# Designing a minibinder for a bacterial glycosyltransferase 2-like protein

The target is a bacterial glycosyltransferase 2-like domain-containing protein.

Target sequence: MTDTTFSPGRPTLTKLSRQVPYFETPLWLGRTHSYCVVIPVINEGERIVSLLARMAALSIYQLADIIIVDGGSSDGSLAHDMLMVTGVRGLLVKTSPGKLSAQLRCAYAFALDQGYEGIVTIDGNDKDDPKAIPHFIEALQQGVDFVQASRFLAGGVAENTPKSRDIAIRFIHAPMLSLASGFDWTDTTQGFRAYSRKMLLDPRIALFRDVFMTYELLAYLSYRAPRLRYRCLELPTVRRYPQGDVPTKISGVKGNLAVLAVLVRACCGGYDPK

Starting binder sequence: MSRKERILERIFDGLKRMFGDDDDFDDLSKKILERFKRALKKYFPDVFDEAFERRFERFLRRR

Predicted structure:
């Protein structure tokens, strides 16, 4: 439910007050469902093709509109014919600086402007099992505002998660956010999530701010949404890393420290709106 | 041991496992870990006592 009632002196979030990175829309076939699946991508190669093929085989397009938000891929992986065959309805291309959180702000602003009631996000790297997407949509339909995929919840599967990342999530990241937010999280770094329109439009969330450029938004929402008493839920999911696959963008001790710095800032209210 | 104590001990064990015993921390790493220590003290005020803080400081200095 959107908040359309105004009280004197209480600010509301509008399109003109949002900080949204610039993006182009080379493909948009229009909204046909109440929910969308947003897939952030940058140079995913055959992994995005494989994911989209699996989603098509699962008939996800019958439940939600599929929208890709591209961070500026140069590998040819988002060819028009492939998008059409797999049932993708939208392609957004971010043209401003920033990484994941900037891409998500583009996609979420676009999706909210189209009137979607809720948004499922799944990474374009084919590590997550899209078979779970219908359960995320069902949870949104039942009034859940924030659904988090968890590989560590009972019934979840974590295959070949790098050792340092596994320790960081299970021993540090999720426990810290659980304590700071008041909700018991088991997995807080996986981008496979769903959010309600109501939560994303809340000015107390204030999603559309340029402070969210890389991975800040994930930690921030896991902290902020439960503190604002939004309904949160974890669902057990599968996340598989290929054997020998070590993420090159965030690795080793220095990468873990960067994630830790974001976590600390989020938990201390450092991303809260003023 | 209380729930908060168990969480705090798990977090500290995680830090020790992630960073091991054999690396010096550069200035940026120490600054980040000091901020993390302060956040732990904020969220675990009843169980983040002087003994635990000394353990954390030993971890920082031996790096």
């Amino acid at each position: 439910m959107t908040d359309t009632t105004f009280s004197p002196g209480r600010p509301t979030l509008t399109k003109l007050s949002r900080q949204v990175p610039y993006f182009e829309t080379p493909l948009w076939l229009g909204r046909t469902h109440s929910y969308c699946v947003v897939i952030p991508v940058i140079n995913e190669g055959e992994r995005i093709v494989s994911l989209l093929a699996r989603m098509a085989a699962l008939s996800i397009y019958q439940l939600a509109d599929i929208i890709i938000v591209d961070g500026g891929s140069s590998d040819g992986s988002l060819a028009h014919d492939m998008l059409m065959v797999t049932g993708v309805r939208g392609l957004l291309v971010k043209t401003s600086p920033g990484k994941l959180s900037a891409q998500l702000r583009c996609a979420y602003a676009f999706a909210l402007d189209q009137g979607y009631e809720g948004i499922v996000t799944i990474d374009g790297n084919d590590k997550d099992d899209p078979k779970a997407i219908p359960h995320f949509i069902e949870a949104l339909q039942q009034g859940v505002d924030f659904v988090q995929a968890s590989r560590f919840l009972a019934g979840g599967v974590a295959e070949n998660t790098p050792k340092s990342r596994d320790i960081a999530i299970r021993f540090i990241h999720a426990p810290m956010l659980s304590l700071a937010s008041g909700f018991d999280w088991t997995d807080t770094t996986q981008g496979f999530r769903a959010y309600s329109r109501k939560m994303l439009l809340d000015p107390r969330i204030a999603l559309f701010r340029d402070v969210f450029m890389t991975y800040e938004l994930l930690a921030y929402l896991s902290y902020r949404a439960p503190r604002l008493r939004y309904r949160c839920l974890e669902l057990p999911t599968v996340r598989r890393y290929p054997q020998g696959d070590v993420p090159t963008k965030i690795s080793g001790v220095k990468g873990n420290l960067a994630v830790l710095a974001v976590l600390v800032r989020a938990c201390c209210g450092g991303y809260d709106p003023k | 041991m209380s729930r908060k104590e168990r969480i705090l001990e798990r977090i500290f064990d995680g830090l020790k496992r992630m960073f091991g015993d054999d690396d010096d921390f550069d200035d940026l790493s120490k600054k980040i870990l000091e901020r993390f220590k302060r956040a732990l003290k904020k969220y675990f005020p009843d169980v983040f006592d002087e003994a635990f803080e000394r353990r954390f400081e030993r971890f920082l200095r031996r790096r």

All structures and binding outcomes here are computed predictions, and none is measured in an experiment.

## 1. L33N

Does L33N strengthen binding to the target? No, predicted binding gets weaker. Leu33, in the binder's second helix, rests against the target's Leu257. With asparagine, the binder has no reliably modelled position. A small polar side chain probably suits this hydrophobic neighbour poorly.

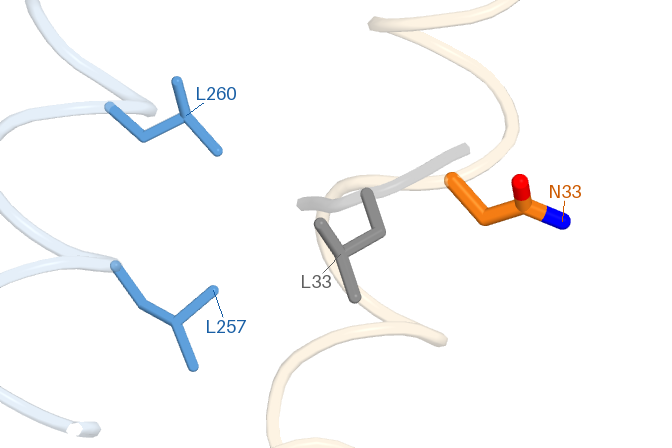
L33N, overlaid on the parent's pose near Leu257 and Leu260, with the old side chain gray, the new one orange and target residues blue. Throughout, dashed lines are the polar contacts of just the one model drawn; the text follows the consensus of the predictions, so the two can differ.

## 2. L33R

How does L33R alter the interaction? The predicted interaction is diminished, and the binder's placement is again uncertain. Arginine is longer than asparagine but charged, so both results suggest that the target's Leu257 prefers a nonpolar partner. The starting binder remains the parent sequence.

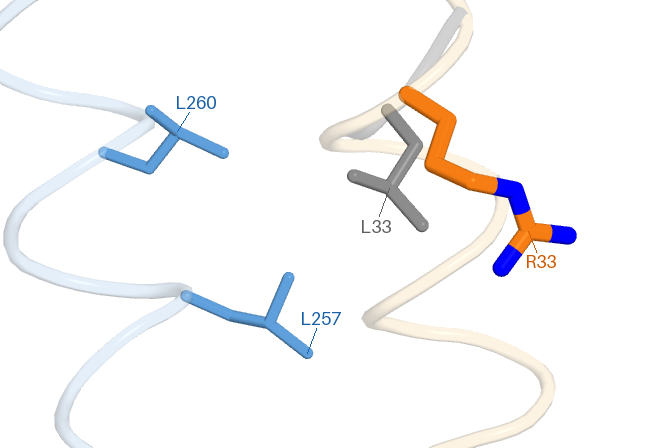
L33R, overlaid on the parent's pose near target Leu257 and Leu260.

## 3. F19Y

With F19Y, would the binder hold on more firmly? Yes, the modelled hold is firmer. Phe19, in the first helix, lies against the target's Val253 and Leu257, whereas tyrosine only grazes Asn256. The binder's Met18 gains contact with target Ser164, but these changes do not clearly explain the improvement. F19Y enters the parent sequence.

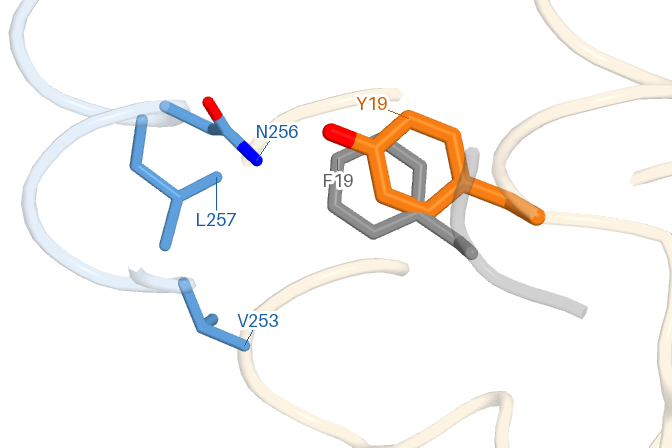
F19Y beside target Val253, Asn256 and Leu257.

## 4. I32A

Does I32A reduce the binder's hold? Yes, the predicted hold is reduced. Ile32, in the second helix, covers the target's Leu257 and Leu260, while alanine scarcely reaches Lys254 and Leu257. The binder shifts, and its Arg3 trades a salt bridge with target Asp184 for a hydrogen bond to the backbone of target Leu179. Hydrophobic bulk at position 32 probably helps seat the helix.

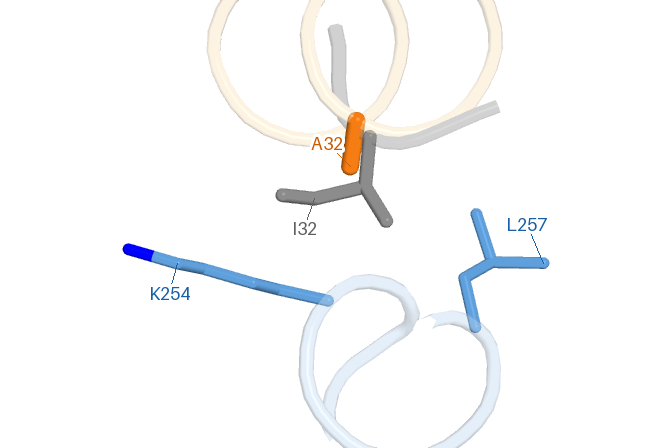
I32A near target Lys254 and Leu257, with the old binder overlaid on the new pose.

## 5. I7V

Does the I7V variant lose affinity? Yes, it is predicted to lose affinity. Ile7, in the first helix, meets the target's Pro175 and Leu179. Valine, one carbon smaller, only brushes Pro175, suggesting that this site needs isoleucine's reach.

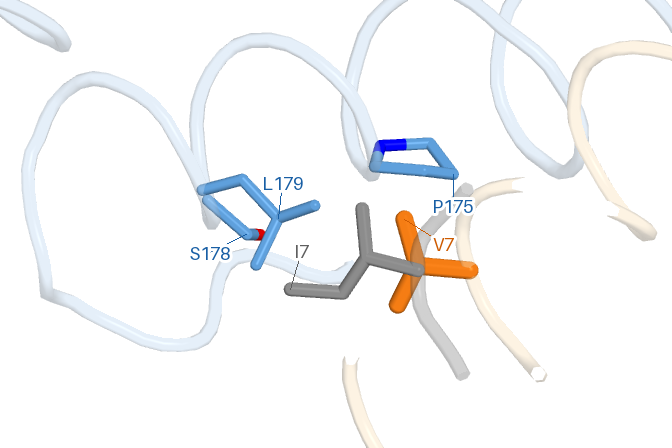
I7V beside target Pro175, Ser178 and Leu179.

## 6. M18L

Does M18L strengthen binding? Yes, predicted binding strengthens. Met18, in the first helix, touches the target's Ser164 and Ile167. Leucine keeps these and adds Ala168 and Ile172, so its branched shape seems to fit this largely nonpolar patch better. The binder's Asp26 also gains a salt bridge with target Lys254. M18L is carried forward.

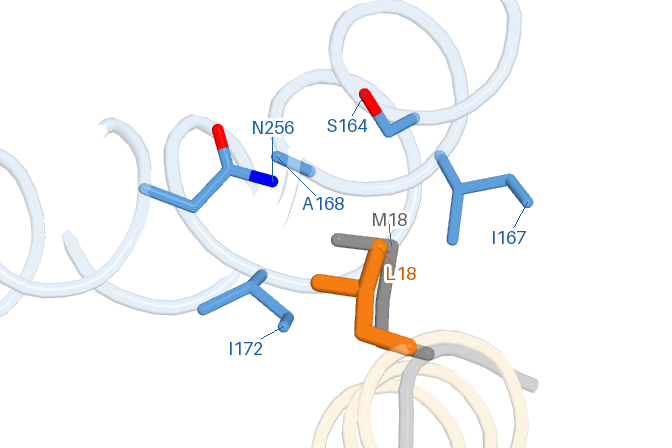
M18L among target Ser164, Ile167, Ala168, Ile172 and Asn256.

## 7. R10W and Y19W

How do R10W and Y19W together alter the interaction? The modelled interaction is diminished. In the first helix, Trp10 keeps arginine's hydrogen bond to the backbone of target Arg170 and its contact with Phe171, but loses Pro175. The binder's Tyr19 by now lies against target Val253 and Leu257, and Trp19 adds Asn256.

The binder's Lys4, Ile7 and Ile11 each lose a contact, so the large rings may disturb how the helix sits. Neither mutation can be blamed alone.

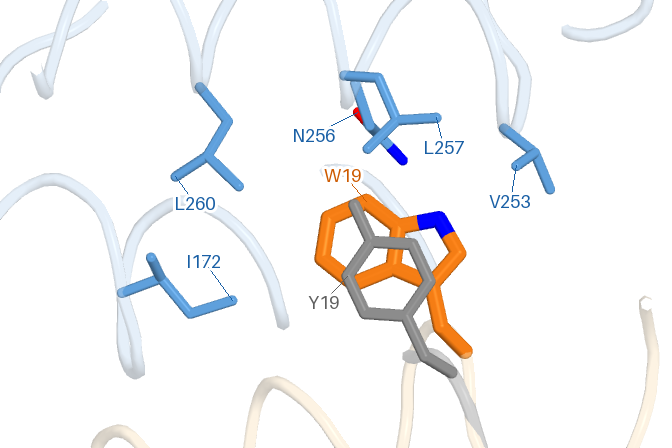
Y19W among target Ile172, Val253, Asn256, Leu257 and Leu260.

## 8. R10E

Would R10E give a firmer hold? No, the predicted hold is much less firm. The binder's Arg10 sits near the target's similarly charged Arg170, which makes glutamate look attractive. Yet glutamate loses the backbone hydrogen bond and the Pro175 contact, and hardly reaches Phe171. The binder's Asp13 also leaves that ring. Arginine's length and hydrogen bonding apparently outweigh any repulsion.

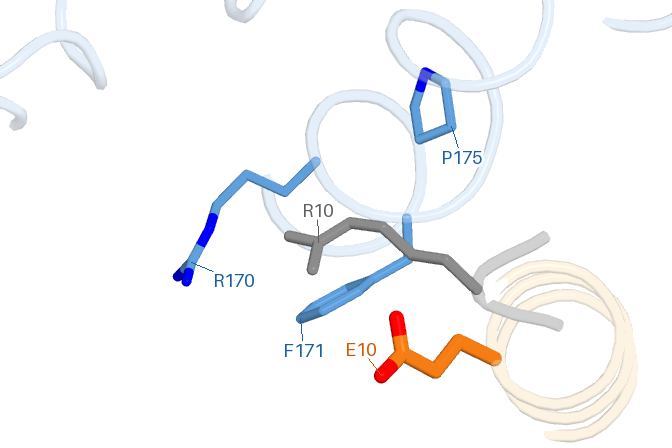
R10E beside target Arg170, Phe171 and Pro175.

## 9. L28E

Does L28E reduce the binder's hold? No, the computed hold becomes firmer. Neither leucine nor glutamate at this second-helix position touches the target consistently, and the binder's Tyr43 loses contact with target Cys268. The contacts therefore do not explain the gain, although glutamate generally tolerates water better than leucine. L28E joins the parent sequence.

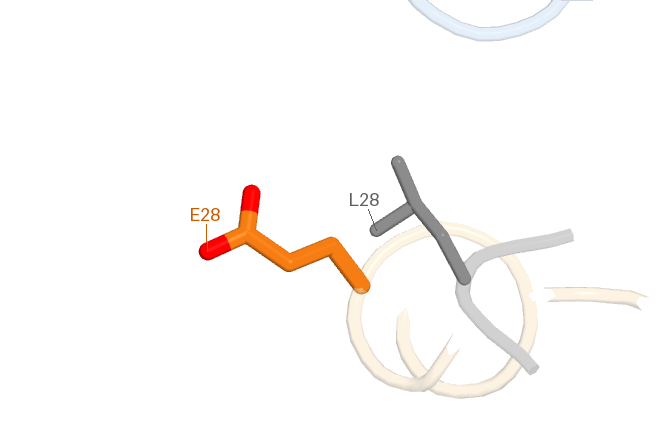
L28E, with no target residue close enough to be drawn.

## 10. L18Y

Does the L18Y variant lose affinity? Yes, predicted affinity falls sharply. Tyrosine keeps leucine's contacts with the target's Ser164 and Ile167 and forms a hydrogen bond with Asn256, but gives up Ala168. The binder's Asp13, Arg17 and Leu33 lose contacts, while its Tyr43 and Phe44 gain others. The ring may be too bulky here, even with a hydrogen bond to offer.

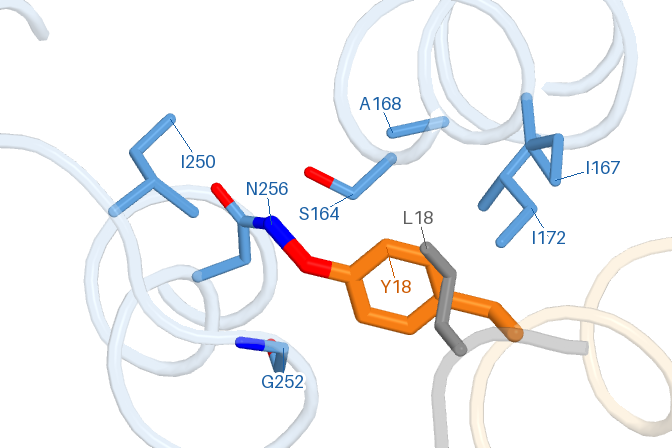
L18Y among target residues including Ser164, Ile167, Ala168 and Asn256.

## 11. L15V

Does L15V strengthen binding? No, modelled binding gets weaker. Leu15, in the first helix, presses against the target's Ile172, which the shorter valine only skims. Valine is also less favorable in helices, and either effect could contribute.

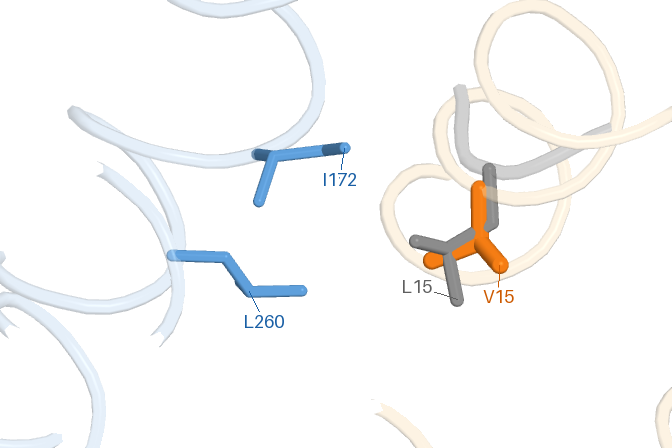
L15V near target Ile172 and Leu260.

## 12. L18H and Y43K

How do L18H and Y43K together alter the interaction? The predicted interaction is greatly diminished, and the binder cannot be placed reliably. In the parent sequence, Leu18 meets the target's Ser164, Ile167 and Ala168. The binder's Tyr43, in the second helix, contacts target Met176, Leu179, Ala180 and Cys267, and forms a hydrogen bond with the Cys267 backbone. Both mutations put more polar groups against mostly nonpolar surfaces, a plausible cause, but their effects cannot be separated.

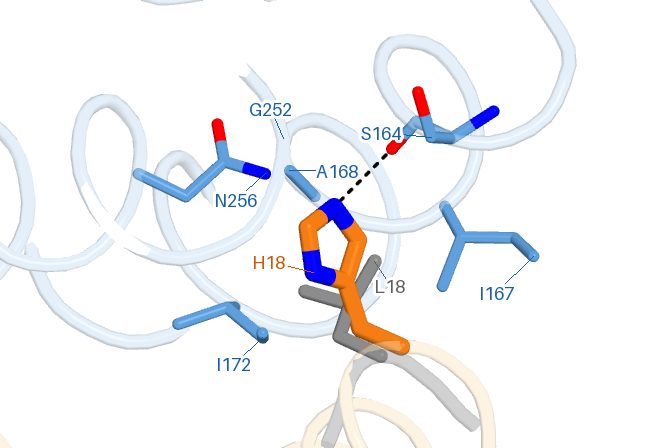
L18H among target residues including Ser164, Ile167, Ala168 and Ile172.

## 13. R10M and L33Y

With R10M and L33Y, would the binder hold on more firmly? No, it is predicted to hold far less firmly. The binder's Met10 touches target Phe171 and Pro175 but lacks arginine's hydrogen bond to the Arg170 backbone. Its Tyr33 keeps target Leu257 and adds Leu260, while its Tyr19 loses Leu257. The missing hydrogen bond or crowding around Leu257 could be responsible, and this design cannot tell them apart.

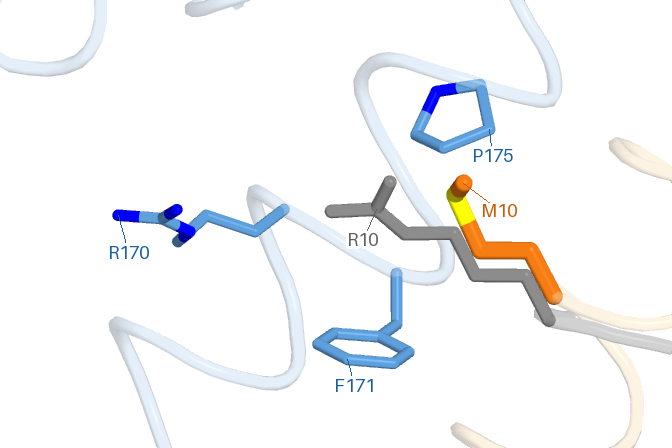
R10M beside target Arg170, Phe171 and Pro175.

## 14. D24F and I32F

Do D24F and I32F together reduce the binder's hold? No, the predicted hold becomes firmer. Asp24, in the loop between the binder's helices, has no lasting target contact, whereas Phe24 reaches Lys249, Ile250 and Val253. The binder's Phe32 keeps isoleucine's contacts with target Leu257, Leu260 and Ala261 and extends to Val264, although binder Leu33 loses Leu257. Broader hydrophobic coverage probably helps, but neither mutation can be credited alone. Both are carried forward.

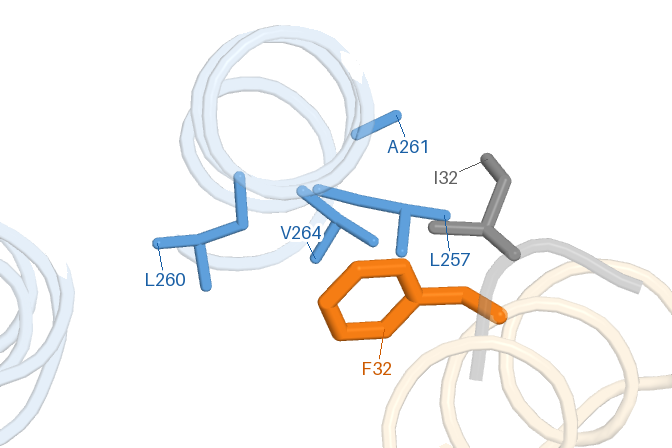
I32F against target Leu257, Leu260, Ala261 and Val264.

## 15. I11M and L15A

Does the variant with I11M and L15A lose affinity? Yes, the predicted loss is large. In the first helix, Met11 keeps isoleucine's contacts with the target's Pro175 and Met176, but the backbone hydrogen bond to Phe171 disappears. The binder's Ala15 scarcely reaches target Ile172, and its Glu28, Phe36 and Leu40 also lose contacts. Shortening position 15 may hurt, as it appears to with valine, but Met11 could contribute too.

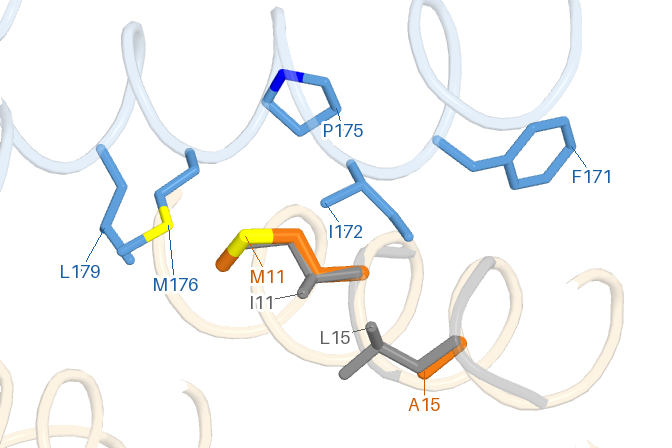
I11M and L15A near target Phe171, Ile172, Pro175, Met176 and Leu179.

## What the target wants from a binder

The best design is design 14, which carries M18L, F19Y, D24F, L28E and I32F. It is predicted to bind far better than the starting binder, with a confidently modelled interface.

Final binder sequence: MSRKERILERIFDGLKRLYGDDDFFDDESKKFLERFKRALKKYFPDVFDEAFERRFERFLRRR

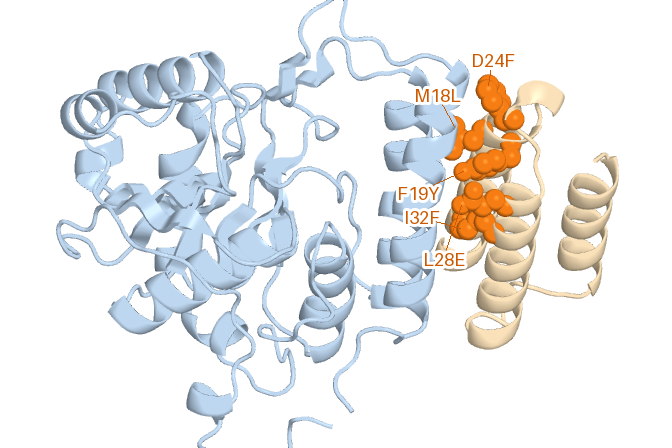
The final complex, with the target pale blue, the binder pale orange and side chains that differ from the start as orange spheres.

The predictions favor well-fitted hydrophobic side chains against the target's helices. In the binder's first helix, these are Ile7 and Ile11 around target Pro175, Leu15 at Ile172, and Leu18 at the patch around Ala168. Tyrosine is preferred to phenylalanine at binder position 19. Phenylalanines at 24 and 32, tested only together, cover the target's surface from Lys249 to Val264. The binder's Phe36, Leu40 and Phe44, never varied, surround target Met176.

The favored polar contacts include the binder's Arg10 reaching the backbone of target Arg170. The final model also has salt bridges from binder Arg3 to target Asp184, and from binder Asp26 and Glu28 to target Lys254.

The predictions argue against shortening binder positions 7, 15 and 32, and against asparagine or arginine at 33, glutamate at 10 and tyrosine at 18. Added bulk and opposite charge appear useful only where the side chain fits the surface it meets.